Edits to a nanobody directed at a RelE/ParE family toxin

The target was a type II toxin-antitoxin system RelE/ParE family toxin from Sutterellaceae.

Target sequence: MRIRSVRHKGLKKFIQTGDTSGIRSADAEKLVHILIELICVPLPLLKRSRQIHEILEKRKHKLSNRKYAISVSASWRLVFIQDGETGDIIDLDYVQYH

Starting nanobody (both chains are numbered sequentially): QVQLVESGGGLVQAGGSLRLSCAASGFTLRIFPVYWYRQAPGKEREWVAAIFAIGDRTEYADSVKGRFTISRDNAKNTVYLQMNSLKPEDTAVYYCYVEFLDEYWGQGTQVTVSA

Computed backbone of the complex, before any changes:
Amino acid sequence: MRIRSVRHKGLKKFIQTGDTSGIRSADAEKLVHILIELICVPLPLLKRSRQIHEILEKRKHKLSNRKYAISVSASWRLVFIQDGETGDIIDLDYVQYH
Amino acid sequence: QVQLVESGGGLVQAGGSLRLSCAASGFTLRIFPVYWYRQAPGKEREWVAAIFAIGDRTEYADSVKGRFTISRDNAKNTVYLQMNSLKPEDTAVYYCYVEFLDEYWGQGTQVTVSA
Repeated sequence: MRIRSVRHKGLKKFIQTGDTSGIRSADAEKLVHILIELICVPLPLLKRSRQIHEILEKRKHKLSNRKYAISVSASWRLVFIQDGETGDIIDLDYVQYH
Repeated sequence: QVQLVESGGGLVQAGGSLRLSCAASGFTLRIFPVYWYRQAPGKEREWVAAIFAIGDRTEYADSVKGRFTISRDNAKNTVYLQMNSLKPEDTAVYYCYVEFLDEYWGQGTQVTVSA
């Protein structure tokens, strides 16, 4: 999948430059592996090898868009929307779950 | 800020070899597919080769299979194109390309293959 937008500024910097100052440094290698899979592996195949949780939301801008979460660490997740028309990743975010 | 710089082009006789480099700055290639394209005078830009982060999987256009090899060195933030058994029809400006949020192209490096 192609990454079209990143919400989390520290994650964006990490993806772009490798600078870990805006993310948990302990998550850096896990984030690399997950990001490679998101970019290189079709989501249906990735769901077979990883726990990916669909986040059920109120209907929003596009009916075909789907929101997902992938665990990074015990309390941290990657959250993203898959564009229903292009299959691209939108609003990729790095969030702490409480 | 983001810059891709190709190098290693030049003039070579048919049957010869060249190694192109694409060095990235302000941007880490580690997780992204990297592509080589080429454009001959008066023609459209055409895809040549790709390298993917997962398993270092590589793909090639039929016209270069068995002659060209794409590789990556993440420590140097650089991608290479080894071009062997060069033909006059390989004459073009060669570009590297990466896609993250936007499209990033290098400035190109000229390859000229004489008969």

Every structure and binding outcome described here was computed, and none was measured.

In step 1, the binder's CDR3 edits Phe100Val and Leu101Tyr decreased predicted affinity relative to the starting design, the first reference. Phe100 had packed against target Ile3, Val6 and Ile15, whereas the smaller valine only grazed Ile3. Tyr101 hydrogen-bonded to the backbone of target Lys12 but lost leucine's backbone bond to target Ile3. Either loss could have mattered.

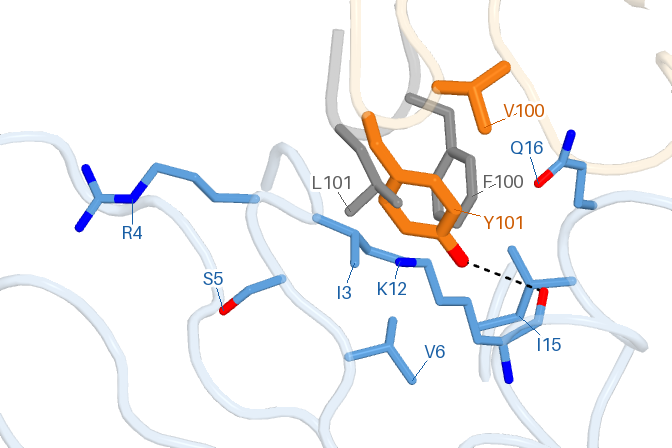
Phe100Val and Leu101Tyr beside target Ile3, Val6, Lys12 and Ile15, with old side chains gray, new ones orange and target residues blue. In every panel, a dashed line is a polar contact in that particular model; the description keeps to bonds found in a majority of the models.

Per the model, Glu99Tyr and Phe100Tyr in step 2 greatly enhanced recognition, and this design became the reference. Tyr99 traded a salt bridge with target Arg2 for packing along target Arg2, Ile3 and Arg4. Tyr100 kept phenylalanine's contacts, reached target Gln16 and hydrogen-bonded to the backbone of target Lys12. Broader aromatic coverage may have outweighed the lost charge pair.

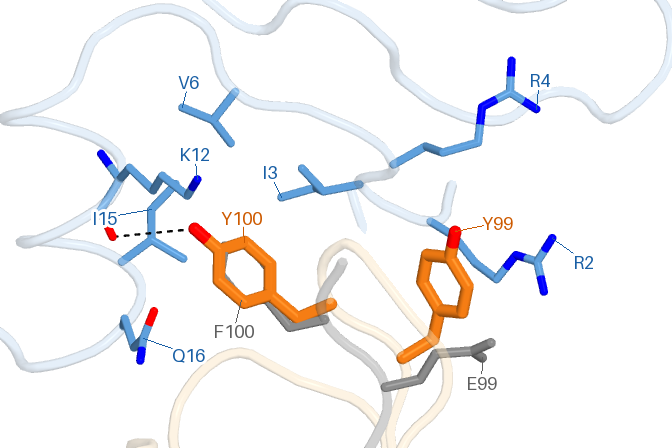
Glu99Tyr and Phe100Tyr with target Arg2, Ile3, Arg4, Lys12 and Gln16.

With Tyr99Ile and Tyr100Leu in step 3, predicted binding weakened sharply. The tyrosines had covered the target's N-terminal loop and neighboring helix, and without them the binder could not be placed reliably. Hydrophobicity alone was apparently insufficient.

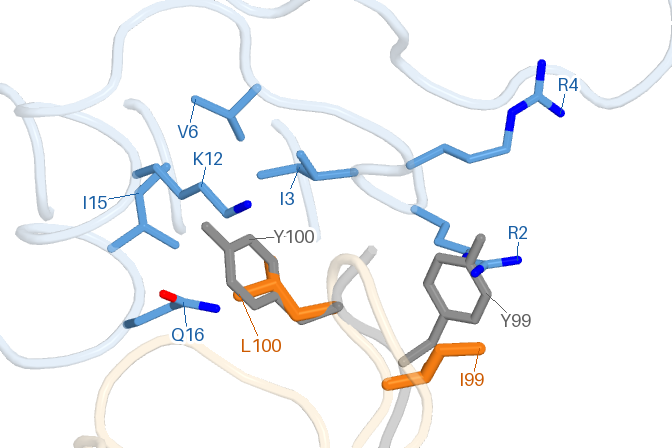
Tyr99Ile and Tyr100Leu with target Arg2, Ile3, Val6 and Ile15.

In step 4, Tyr97Phe and Tyr99Trp were detrimental to modelled binding. Binder position 97 only brushed target Arg2 with either ring. Trp99 retained packing on target Arg2 and bonded to the Ile3 backbone, but no longer lay against Ile3 or Arg4, suggesting that the larger ring fitted less well.

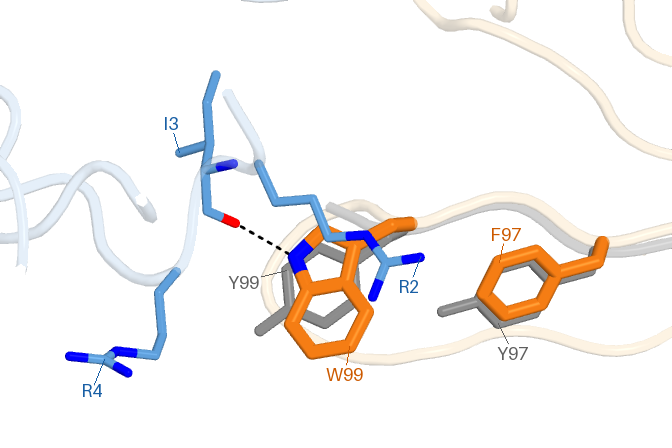
Tyr97Phe and Tyr99Trp with target Arg2, Ile3 and Arg4.

Step 5, Ile31Tyr and Pro33Leu in CDR1, greatly weakened predicted binding. Ile31 had rested on target Leu35, Ile36 and Ile39, and Pro33 on target Ile39. No dependable pose emerged, perhaps because larger side chains crowded this helical patch or the loop needed proline's rigidity.

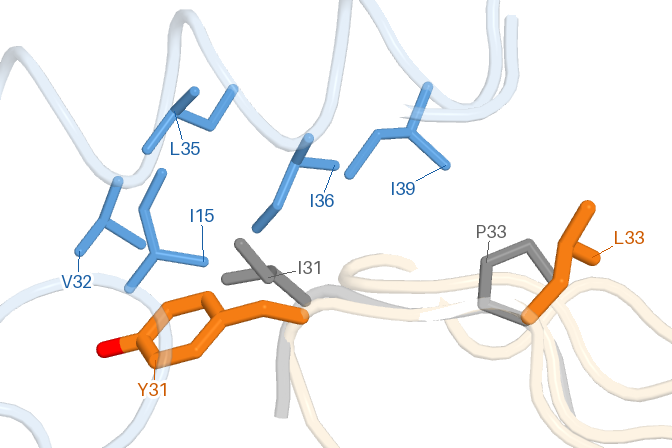
Ile31Tyr and Pro33Leu laid onto the earlier design's pose, near target Leu35, Ile36 and Ile39.

In step 6, Arg57Tyr and Tyr99His markedly decreased computed affinity. Arg57 in CDR2 had hydrogen-bonded to the backbone of target Cys40, while its replacement made no lasting contact. His99 hydrogen-bonded to and packed on target Arg2 but covered neither Ile3 nor Arg4. The binder's Gly26 and Tyr100 also lost hydrogen bonds.

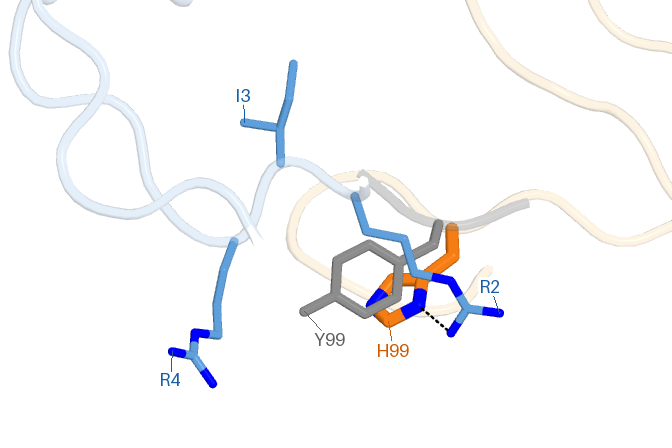
Tyr99His with target Arg2, Ile3 and Arg4.

According to the model, Ala53Val and Tyr100Val in step 7 severely impaired recognition. Val53 added target Cys40 to alanine's contact with Ile36, but Val100 kept only target Gln16, and the backbone bond between binder Leu101 and target Ile3 disappeared. As in step 1, valine seemed too short to fill the site of the ring.

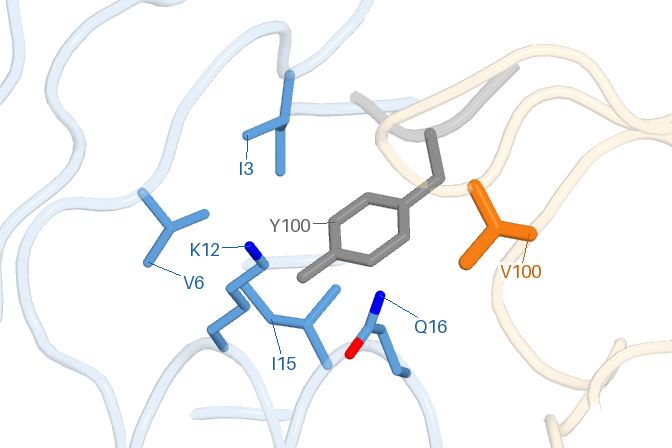
Tyr100Val with target Ile3, Val6, Lys12, Ile15 and Gln16.

With Thr28Glu and Arg30Met in step 8, modelled binding fell steeply. Thr28 had hydrogen-bonded to the backbone of target Gln16, and Arg30 had just reached target Val32. The variant's placement was uncertain, so the cause remained unclear, although glutamate cannot donate a hydrogen bond as threonine's hydroxyl can.

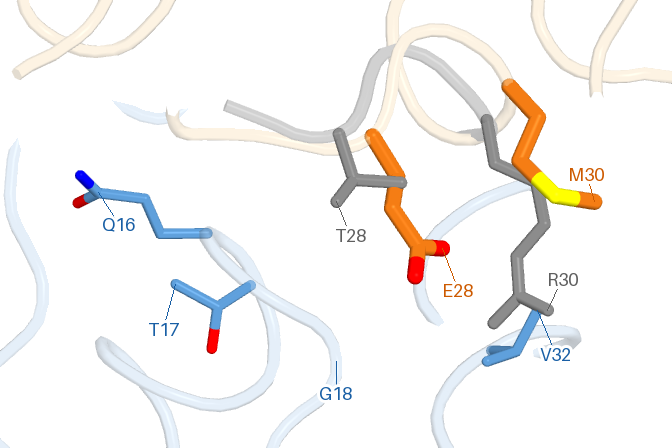
Thr28Glu and Arg30Met laid onto the earlier design's pose, near target Gln16, Thr17 and Val32.

In step 9, Phe32Val and Tyr99Glu were strongly detrimental to predicted binding, leaving no trustworthy pose. Phe32 had bridged target Ile15 and Ile39, a span probably beyond valine. Glu99 had been compatible with a defined pose in the starting design, which hinted that losing Phe32 contributed.

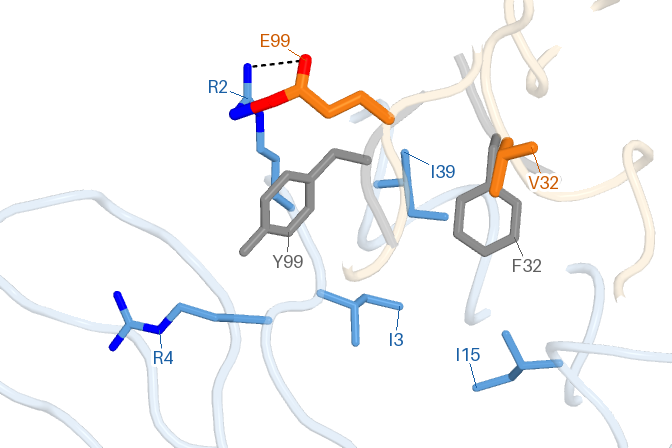
Phe32Val and Tyr99Glu with target Arg2, Ile15 and Ile39.

Step 10, Phe32Val with Tyr99Asp, greatly weakened computed binding and again left the pose unresolved. Neither acid, although complementary in charge to target Arg2, made up for the removal of both rings.

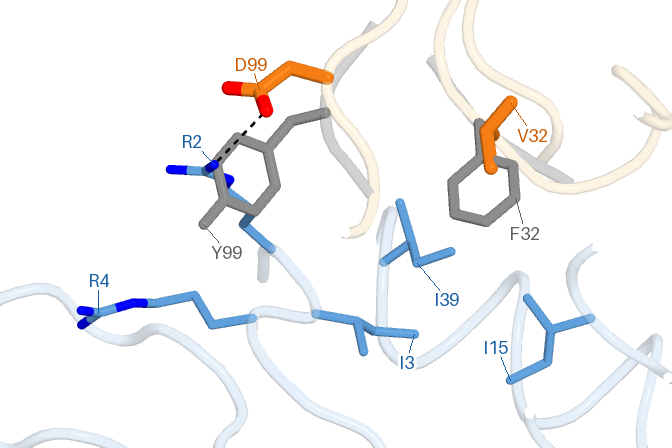
Phe32Val and Tyr99Asp with target Arg2, Ile15 and Ile39.

In step 11, Gly26Thr and Phe27Tyr did not appreciably alter predicted affinity, and the reference stood. Thr26 packed on target Gln16 in place of glycine's backbone bond. Unlike the marginally engaged Phe27, Tyr27 made a backbone bond to target Gln16 and met Thr17, Gly18 and Val32. However, binder Thr28 lost its backbone-to-backbone bond and binder Ile31 left target Ile36 and Ile39, so gains and losses may have cancelled.

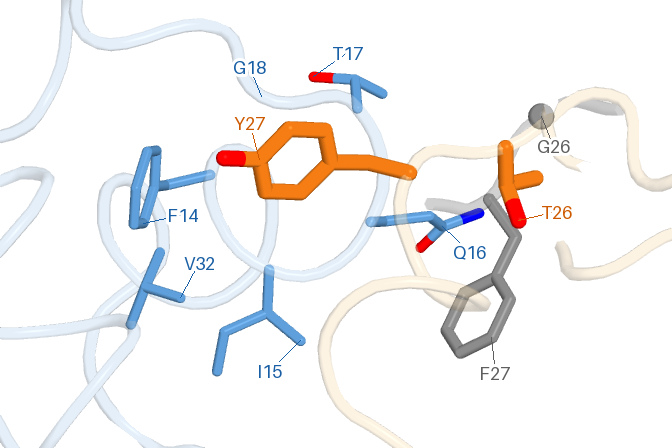
Gly26Thr and Phe27Tyr, with the old binder laid onto the new pose, near target Gln16, Thr17, Gly18 and Val32.

The model indicated that Ile54Leu and Tyr99Val in step 12 badly impaired recognition. Leu54 preserved isoleucine's contacts with target Ile36 and Cys40, whereas Val99 touched only target Arg2. The reduced coverage at position 99 was the likelier cause, though it was not tested alone.

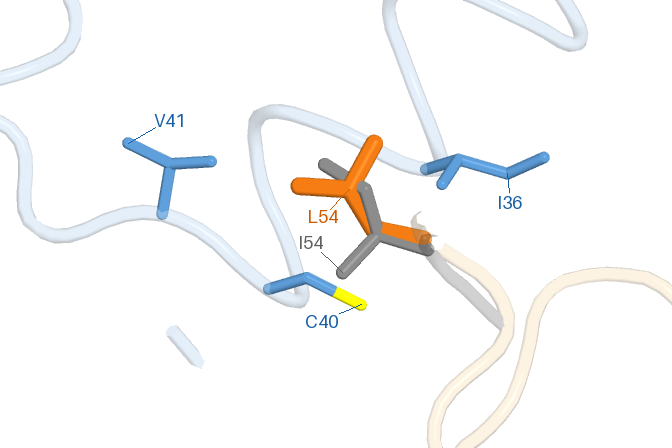
Ile54Leu with target Ile36, Cys40 and Val41.

With Gly55Asn alone in step 13, predicted binding improved, and the variant became the reference. Neither residue at this CDR2 position made steady contact with the target, and the binder's Tyr100 and Leu101 lost their interactions with target Lys12. The contacts did not explain the gain.

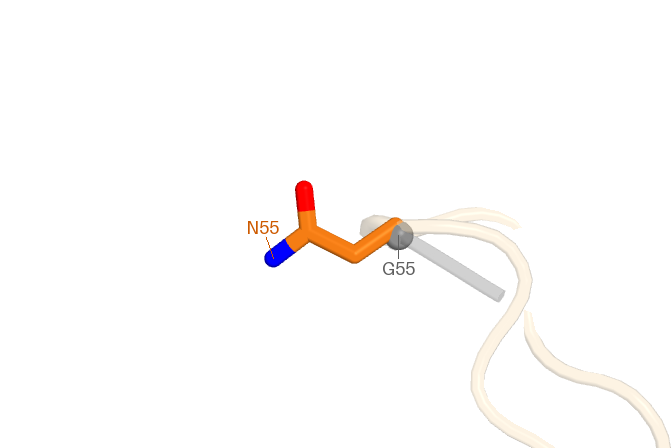
Gly55Asn, with no target residue close enough to be drawn.

In step 14, Phe27Met and Glu103Asp were beneficial for modelled binding and were carried into a new reference. Met27 touched target Gln16 more lightly than phenylalanine had, and Asp103 just reached target Arg2, where glutamate had made no steady contact. Binder Thr28 exchanged one bond to target Gln16 for packing on Thr17, and both interactions with target Lys12 returned. The benefit may therefore have been indirect.

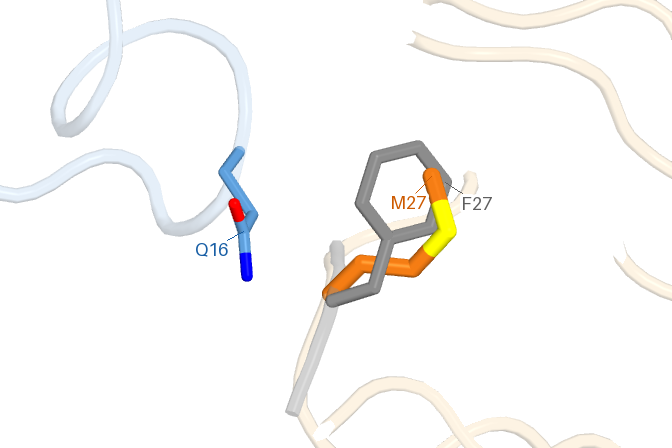
Phe27Met with target Gln16.

Step 15, Thr28Asn and Tyr100Phe, left predicted binding essentially unchanged and was not retained. Asn28 reproduced threonine's contacts with target Gln16 and Thr17. Phe100 kept all of tyrosine's packing without the bond to target Lys12, while binder Tyr97 gained a bond to target Arg2. The ring at position 100 thus seemed more important than its hydroxyl.

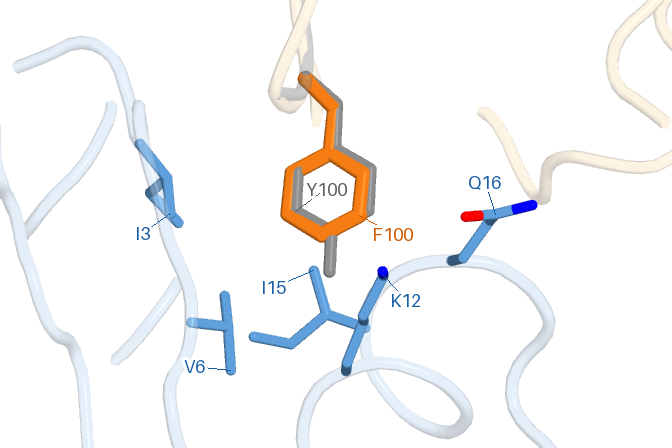
Tyr100Phe with target Ile3, Val6, Lys12, Ile15 and Gln16.

In step 16, Ile54Met and Leu101Trp sharply decreased computed affinity, and no reliable pose was found. Ile54 had packed on target Cys40, and Leu101 had lain against target Ser5 and Lys12 while pairing with the Ile3 backbone. A bulky ring may have disrupted that pairing, as suspected for Tyr101 in step 1.

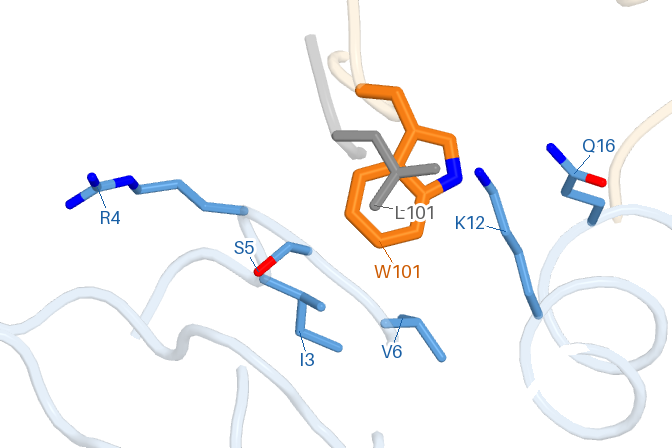
Leu101Trp with target Ile3, Ser5 and Lys12.

Per the model, Phe52Tyr in step 17 probably left recognition intact, and the reference was kept. Both rings packed on target Cys40, and the added hydroxyl found no hydrogen-bond partner on the target.

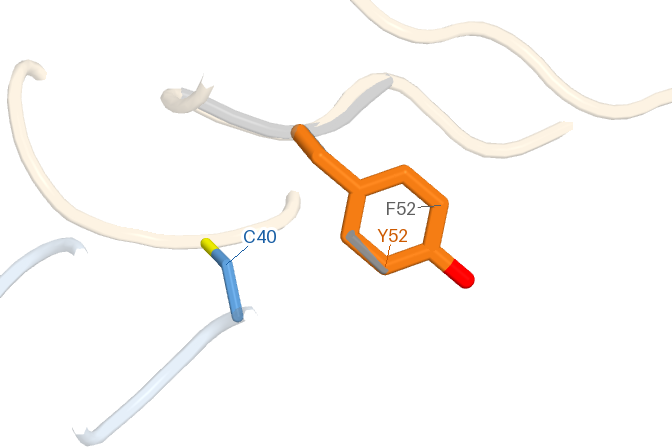
Phe52Tyr with target Cys40.

The best design was that of step 14, carrying Phe27Met, Gly55Asn, Glu99Tyr, Phe100Tyr and Glu103Asp. It had a confidently modelled interface and was predicted to bind far better than the start.

Final sequence: QVQLVESGGGLVQAGGSLRLSCAASGMTLRIFPVYWYRQAPGKEREWVAAIFAINDRTEYADSVKGRFTISRDNAKNTVYLQMNSLKPEDTAVYYCYVYYLDDYWGQGTQVTVSA

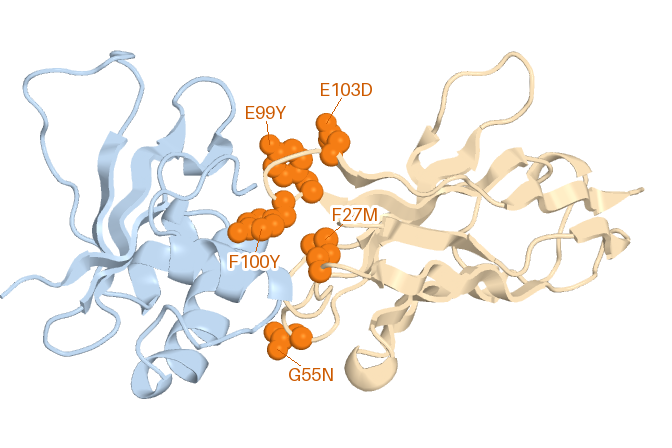
The final complex, with the target pale blue, the binder pale orange and side chains that differ from the start as orange spheres.

Overall, the predictions favored aromatic packing from CDR3: tyrosine at binder position 99 against target Arg2, and tyrosine or phenylalanine at 100 over target Ile3, Val6, Ile15 and Gln16. They favored leucine at 101, its backbone paired with target Ile3, and the backbones of binder Gly26 and a small polar residue at 28 bonded to target Gln16. The hydrophobic surface of target Ile15, Leu35, Ile36, Ile39 and Cys40 was best served by binder Ile31, Phe32, Pro33, a ring at 52, Ala53 and Ile54. Binder Asn55, and Met27 together with Asp103, helped for less evident reasons.

The predictions disfavored designs that replaced Tyr99, put aliphatic residues at 100, placed bulky rings at 101, enlarged 31 and 33, shrank 32, or combined Glu28 with Met30. Because these edits came in pairs, their individual costs remained inferences.